Nanobody variants against a Daphnia RNase H type-1 domain-containing protein

A loop glutamate, with arginines and aspartates nearby, marks this site on the target, an RNase H type-1 domain-containing protein from Daphnia. All structures and binding effects here are predictions rather than measurements, and they may be mistaken.

Target sequence: MYNQMHPDFTVDRNGYVIVYIDGACPGNGIQGARGGIGVWFGNNHPLNVSEPLRRHEFIHTNPTNQVAEIKAAIRACELLRNYGVERVVIFTDSQYLIDSITDWIFTWQSNGWRTYQGQPVVHKALYEELLFWTRDFDCVEWSHVPSHYNKADSLAKIGAESY

Starting nanobody: QVQLVESGGGLVQAGGSLRLSCAASGSISNIQWMGWYRQAPGKQRELVAAINSGGFARYADSVKGRFTISRDNAKNTVYLQMNSLKPGDTAVYYCNLMLIRDGKLIPYWGQGTQVTVSS

The predicted pose of the binder on its target:
């Protein structure tokens, strides 16, 4: 019997904890949209996450895979920080999330959170929360993985269907 | 096989100080981080402080400036000096050790030591 208060974590050759994240929004994300998140640390890992998104979280914003992707990243960071992990590589199939958090966010912070067209960045609060968690780590790396190799995919889809 | 033994807990009046110690023994090569977590009744376990092998320390916001973590690598012991204690610091404090073995980061936890801060 494995003690769930003492999980181990798979690391890469540099000692970074490996985590996969994914977001899902089946039903095309229109009226009645459902979203879910997946966080995968390993097969049957006690900290794996499969959860639905709350509808209030995106009723007044675009209900998109972007919300699910950002929230999956936030959840992963929160769990890892609370278990003493200081170095992590986060795998995602969302190049948009990677570009947002590793590059575009610095422009947004300098221009008052505006897109190049002058519109407010839609998910500012979520990106700020993600920055809060990632800045507390010694090192956070981001790596793209094609969606059919994303180990968190089924967790996200199951989470979206748990309503 | 890793054993962690905590000591130094107890009852103290608000404003007082305590020093926790945690000695690690067993198969303890390749330690990445050592630290302290705490858990109050009805609450989730939370980080208090962590320190890496190079001496870099990180603290929860609620304890910054009051608590100091340090380690003695020769004795494989981590210490938590707790000053200016508040009733809200009352909890069971757990020693934590993070090591890498066979491609896994493995957390080890002590049995916990009670700290009670009376007003």
């Amino acid at each position: 019997m494995y003690n769930q208060m003492h999980p181990d974590f798979t690391v890469d050759r540099n000692g970074y904890v490996i985590v996969y994240i994914d977001g899902a929004c089946p039903g095309n994300g229109i009226q009645g949209a459902r979203g879910g998140i997946g966080v995968w640390f390993g097969n049957n890992h006690p900290l794996n996450v499969s959860e639905p998104l709350r509808r209030h979280e995106f009723i007044h914003t675009n209900p998109t895979n972007q919300v699910a992707e950002i929230k999956a990243a936030i959840r992963a960071c929160e769990l890892l920080r609370n278990y003493g992990v200081e170095r992590v590589v986060i795998f995602t199939d969302s190049q948009y999330l990677i570009d947002s958090i590793t590059d575009w966010i610095f422009t947004w912070q300098s221009n008052g959170w505006r897109t190049y067209q002058g519109q407010p960045v839609v998910h500012k609060a979520l990106y700020e929360e993600l920055l809060f968690w990632t800045r507390d780590f010694d090192c956070v790396e981001w790596s793209h993985v094609p969606s059919h190799y994303n180990k968190a995919d089924s967790l996200a889809k199951i989470g979206a269907e748990s309503y | 096989q890793v054993q962690l033994v905590e000591s130094g807990g107890g009852l103290v009046q608000a404003g007082g100080s305590l020093r926790l110690s945690c000695a690690a023994s067993g198969s303890i090569s390749n330690i990445q981080w050592m630290g302290w977590y705490r858990q109050a009744p009805g609450k989730q376990r939370e980080l208090v402080a962590a320190i890496n092998s190079g001496g870099f320390a990180r603290y929860a916001d609620s304890v910054k400036g009051r608590f100091t973590i340090s380690r003695d690598n020769a004795k494989n012991t981590v210490y938590l000096q707790m000053n200016s204690l508040k009733p809200g610091d009352t909890a069971v404090y757990y020693c934590n050790l993070m090591l890498i073995r066979d491609g896994k980061l493995i957390p080890y936890w002590g049995q916990g030591t009670q700290v009670t801060v009376s007003s």

Numbering is sequential along each chain, with no antibody scheme. The glutamate is target Glu86, which initially meets binder Trp33 in CDR1 and Arg58 in CDR2. CDR3 pairs its backbone with the target strand at Phe9 and Val11. Each design is compared with its parent, the best design so far.

Arg58→Trp with Ile106→Asn gives a much poorer predicted binder. In the parent, Arg58 forms a salt bridge with target Glu86 and a hydrogen bond to the backbone of Asp136, while Ile106 in CDR3 only grazes target Asp8. The variant has no reliable pose, and the two effects cannot be separated.

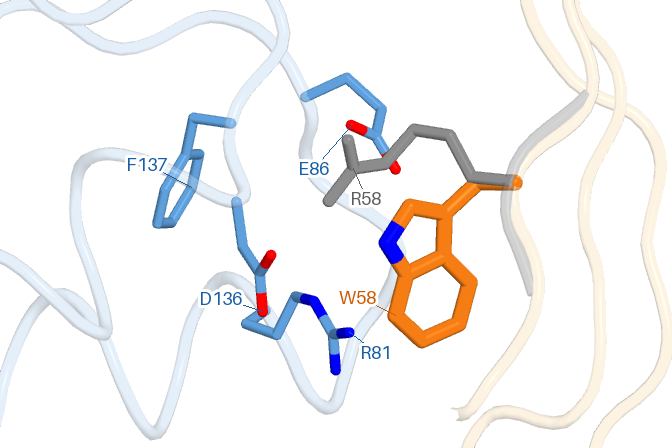
Arg58→Trp on the parent's pose, with the old side chain gray, the new one orange, and target Arg81, Glu86 and Asp136 blue. The close-ups each come from a single predicted structure, whose polar contacts are dashed; the discussion ignores those that don't recur across predictions.

Arg58→Glu alone is also a much poorer predicted binder, with no dependable placement. Glutamate could complement nearby target Arg81, but it probably costs this parent its only salt bridge to Glu86 and puts like charges together there.

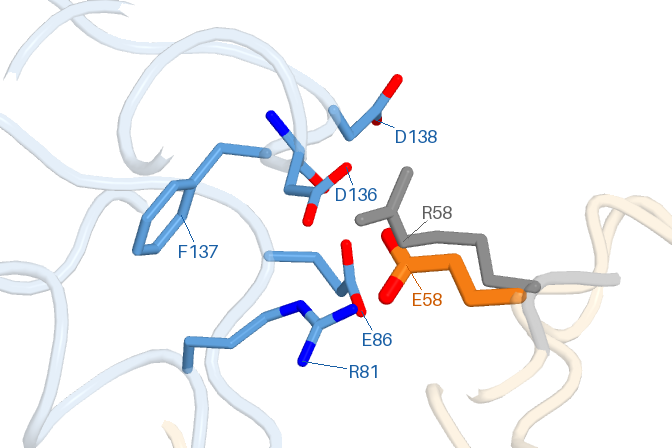
Arg58→Glu on the parent's pose, beside target Arg81, Glu86 and Asp136.

With Arg58→Tyr, the design is a far poorer predicted binder, and its pose is uncertain. Tyrosine can pack and donate a hydrogen bond, so the missing property may be positive charge.

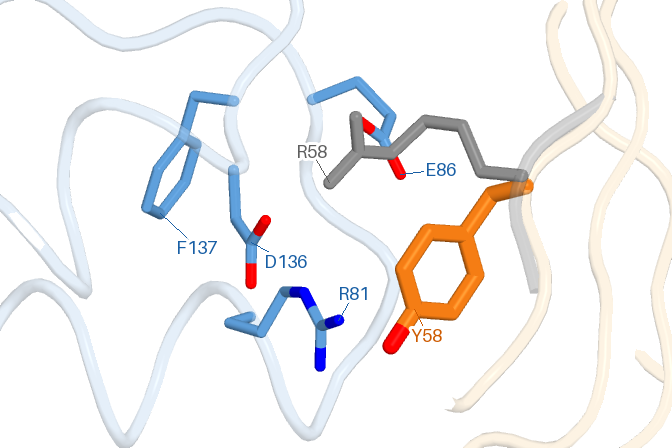
Arg58→Tyr overlaid on the parent, near target Arg81, Glu86 and Asp136.

Pro107→Tyr in CDR3 makes a poorer predicted binder. Proline rests against target Pro7 and Asp8, whereas the tyrosine variant cannot be placed with confidence. The compact proline ring may both fit this loop and restrain CDR3.

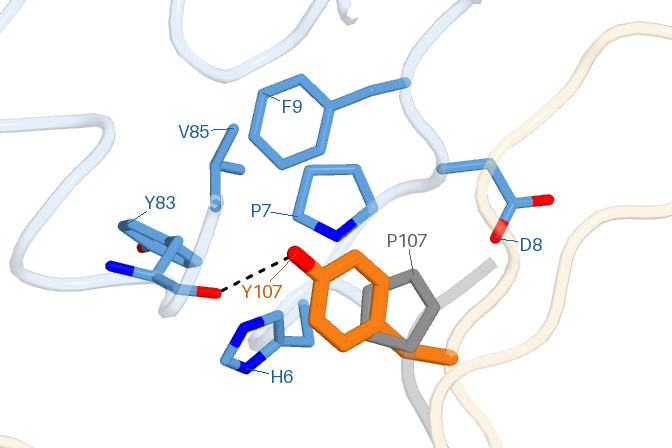
Pro107→Tyr with target His6, Pro7, Asp8 and Tyr83.

Combining Arg58→Asn and Ile106→Val yields a much poorer predicted binder. No trustworthy pose emerges. Short, neutral asparagine cannot replace the salt bridge to target Glu86, although trimming binder residue 106 may also contribute.

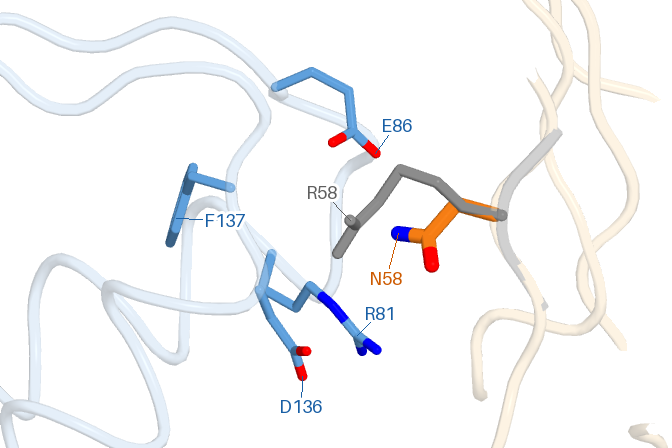
Arg58→Asn on the parent's pose, with target Arg81, Glu86 and Asp136.

The Leu105→Phe design is a far poorer predicted binder. This CDR3 leucine makes a backbone hydrogen bond with target Phe9 and lays its side chain on Val17. The variant's pose is unresolved, but a rigid aromatic ring may be too bulky for that spot.

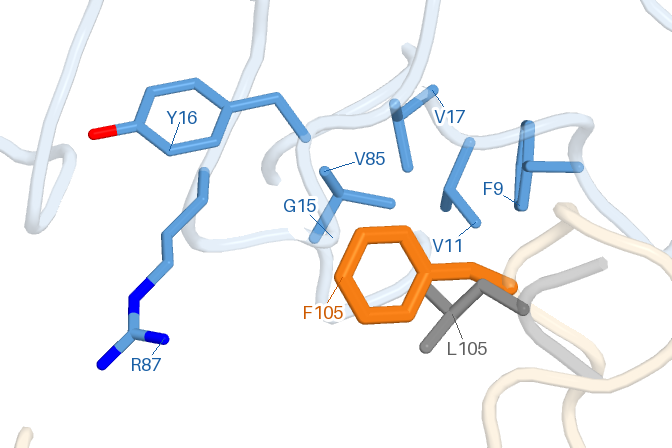
Leu105→Phe overlaid on the parent, among target Phe9, Val17 and Val85.

Pro107→Leu produces a much poorer predicted binder, again without a clear pose. Leucine is nonpolar too, which suggests that proline's shape or backbone restraint is what matters beside target Pro7 and Asp8.

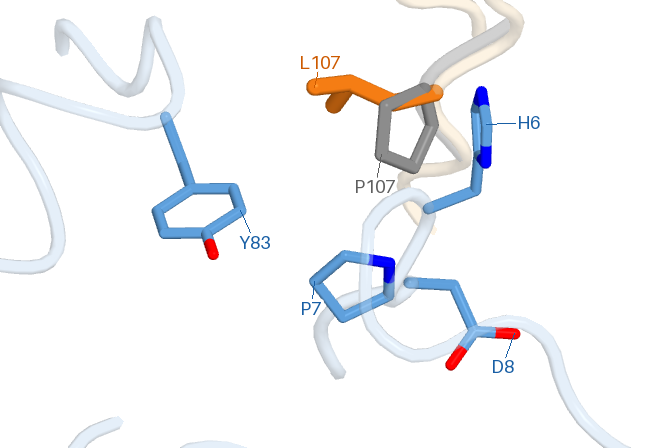
Pro107→Leu on the parent's pose, next to target His6, Pro7 and Asp8.

Trp33→Arg gives a better predicted binder and becomes the parent. Tryptophan simply lies against target Glu86; arginine keeps that contact, adds a salt bridge to it and reaches Gly84. The pose shifts, so binder Leu105 gains target Val85 while binder Ile100 loses its packing against Val11. Pairing the glutamate's charge is the likely benefit.

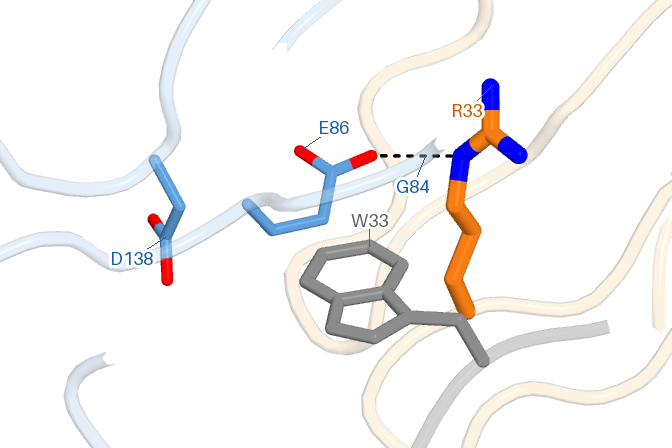
Trp33→Arg with target Gly84, Glu86 and Asp138.

Met98→Leu in CDR3 is a poorer predicted binder. Methionine lightly brushes target Tyr83 and Gly84, and leucine sits more firmly against Gly84. These contacts do not explain the loss.

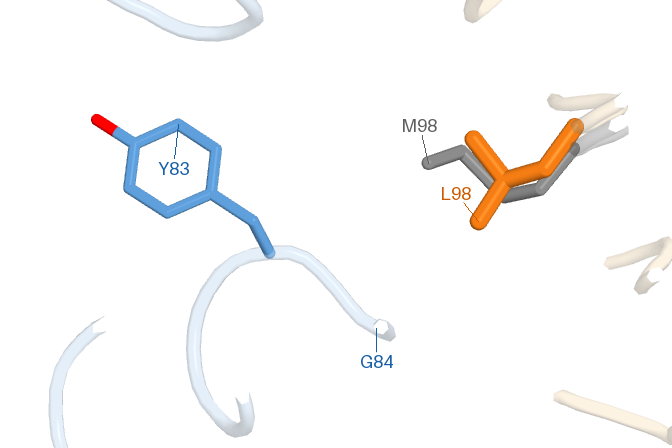
Met98→Leu beside target Tyr83 and Gly84.

With Phe56→Lys in CDR2, the design is a better predicted binder and is carried forward. Phenylalanine has no steady target contact, while lysine just reaches target Arg135 and Asp136. Attraction to the aspartate or removal of an exposed hydrophobic ring could help, but so faint a contact leaves the cause open.

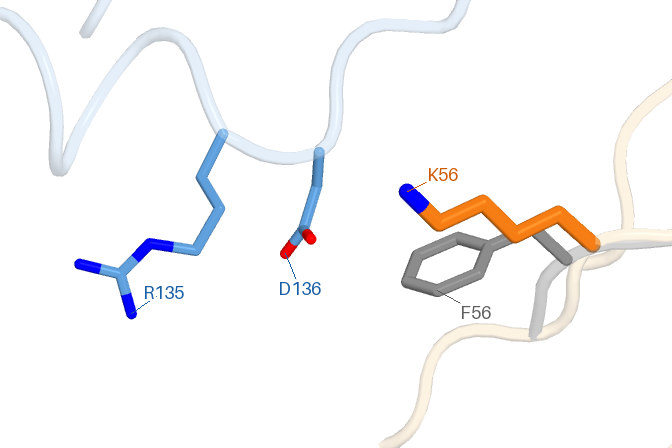
Phe56→Lys near target Arg135 and Asp136.

Arg33→Glu together with Ser53→Arg makes a much poorer predicted binder that cannot be positioned reliably. The charge reversal presumably turns attraction to target Glu86 into repulsion. Ser53 in CDR2 skims target Arg87, so arginine there could be repelled as well.

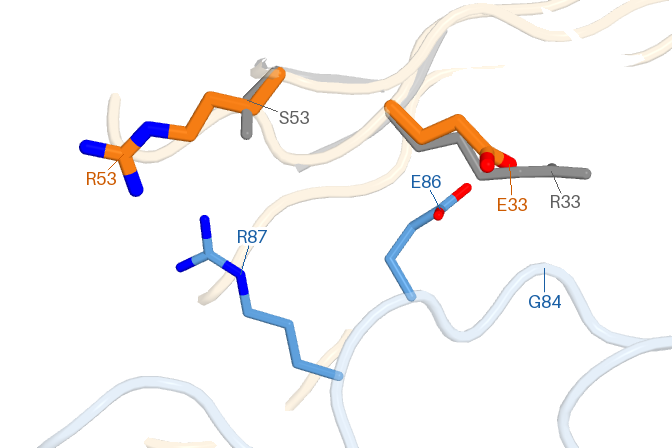
Arg33→Glu and Ser53→Arg on the parent's pose, with target Gly84, Glu86 and Arg87.

Met98→Leu, repeated on the parent carrying Lys56, is a far poorer predicted binder. Both side chains make only glancing contact with target Tyr83 and Gly84, so the interface offers no explanation. Methionine may instead support the conformation of CDR3.

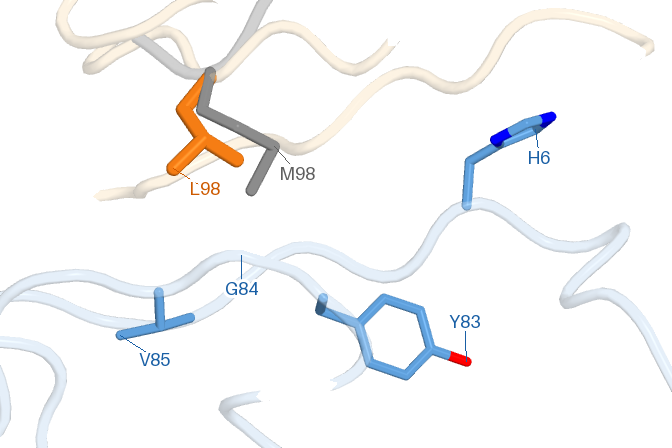
Met98→Leu with target His6, Tyr83, Gly84 and Val85.

Pairing Asn52→Tyr with Arg58→Trp in CDR2 gives a much poorer predicted binder. Tyrosine, like asparagine, lies against target Glu86. In this parent Arg58 no longer bridges to Glu86 and sits near the like charge of target Arg81, which tryptophan hardly touches. Binder Ile100 and Leu105 lose their packing against target Gly15 and Phe9, respectively, suggesting that the added bulk disturbs the fit as far away as CDR3.

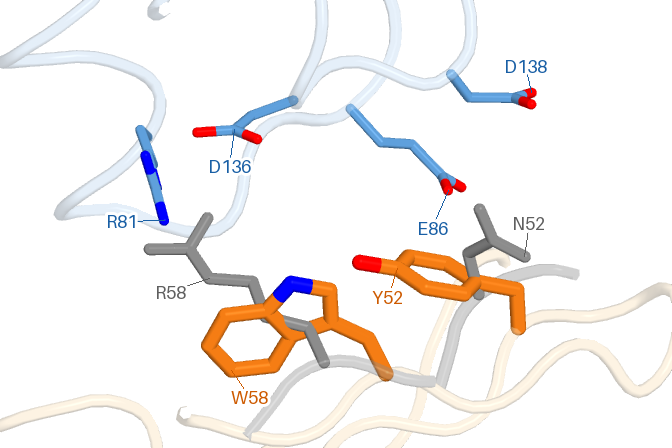
Asn52→Tyr and Arg58→Trp with target Arg81, Glu86 and Asp136.

The design with Ser53→Asp and Leu105→Lys is a much poorer predicted binder, and its pose is undetermined. Aspartate might suit target Arg87, but lysine brings a charge to where Leu105 nestles among target Phe9, Val17 and Val85. That mismatch seems the likelier cause, though neither substitution is tested alone.

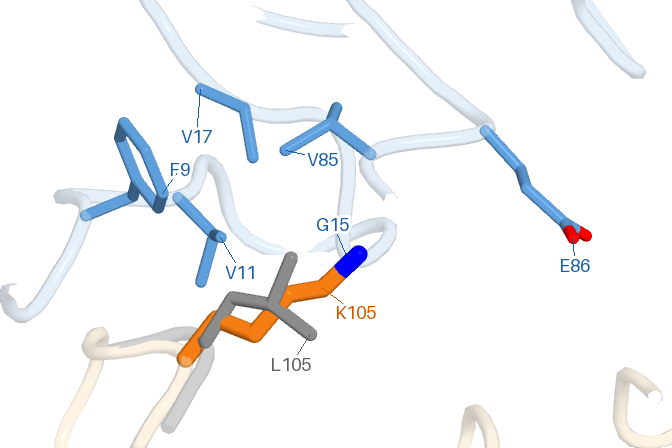
Leu105→Lys among target Phe9, Val17 and Val85.

Arg58→Glu with Gly103→Trp yields a better predicted binder, and both substitutions pass into the parent. Glu58 replaces the like-charge approach to target Arg81 with a salt bridge, although it lies near Glu86. In CDR3, Trp103 keeps glycine's backbone hydrogen bond with target Val11 and adds packing against Asp12 and Arg13. Glu58 may be acceptable now because binder Arg33 pairs with Glu86, or tryptophan may be offsetting its cost. Neither substitution can take the credit alone.

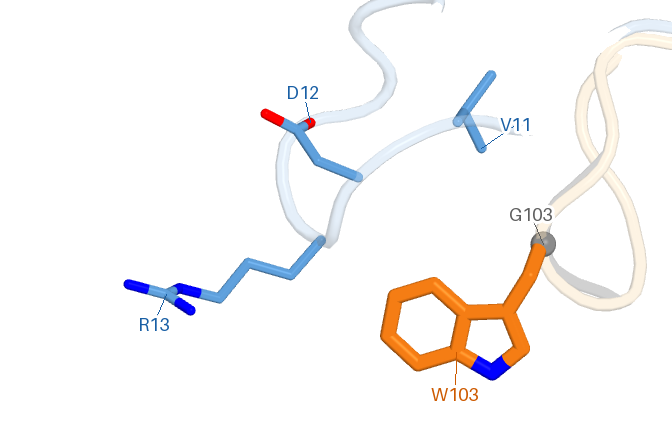
Gly103→Trp beside target Val11, Asp12 and Arg13.

Arg33→Gln is a far poorer predicted binder. Glutamine hydrogen-bonds to target Glu86 and the Gly84 backbone, but the salt bridge is gone, and binder Gln32 loses its hydrogen bond to the backbone of target Gly15. Neutral hydrogen bonds appear to be a weak replacement for charge here.

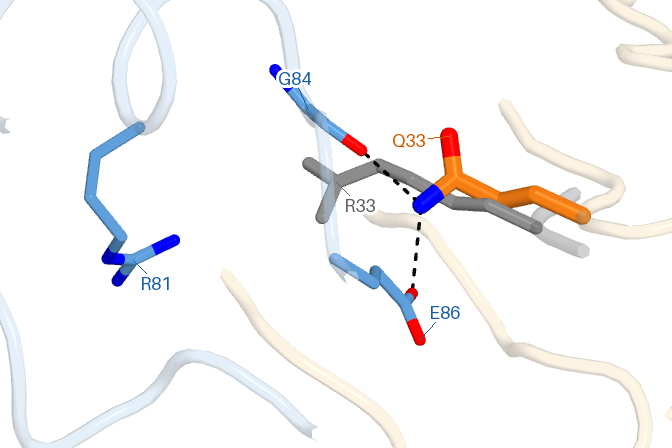
Arg33→Gln with target Arg81, Gly84 and Glu86.

Ile100→Asn in CDR3 makes a much poorer predicted binder. Isoleucine presses against target Gly15, whereas asparagine only grazes Gly15 and Val11, and binder Glu58 now lies near the like charge of target Asp136. Lost nonpolar packing probably contributes.

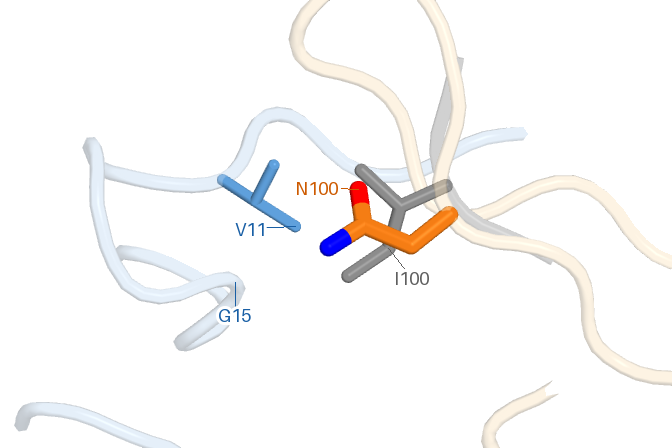
Ile100→Asn beside target Val11 and Gly15.

The best design overall carries Trp33→Arg, Phe56→Lys, Arg58→Glu and Gly103→Trp. It is a far better predicted binder than the start, with a confidently modelled interface.

Final nanobody: QVQLVESGGGLVQAGGSLRLSCAASGSISNIQRMGWYRQAPGKQRELVAAINSGGKAEYADSVKGRFTISRDNAKNTVYLQMNSLKPGDTAVYYCNLMLIRDWKLIPYWGQGTQVTVSS

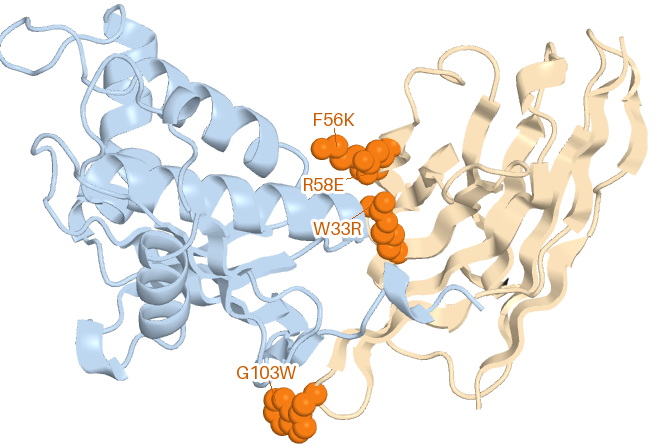
The whole final complex, with the target pale blue, the binder pale orange and side chains that differ from the start as orange spheres.

The predictions favor a binder that gives target Glu86 a positive partner, best supplied here by Arg33. Position 58 seems to depend on context: arginine is preferred while it provides that salt bridge, and glutamate facing target Arg81 is favored only in a design that also has Arg33, Lys56 and Trp103. At the edge of the interface, position 56 does better with lysine than phenylalanine.

In CDR3, the predictions favor backbone pairing with target Phe9 and Val11, supported by well-fitted nonpolar side chains: binder Ile100 on target Gly15, Trp103 over Asp12 and Arg13, Leu105 among Phe9, Val17 and Val85, and Pro107 against His6, Pro7 and Asp8. They disfavor removing the positive charge at binder position 33, placing large aromatics at 52 and 58 together, making 100 polar, adding bulk or charge at 105, replacing Pro107, and exchanging Met98 for leucine.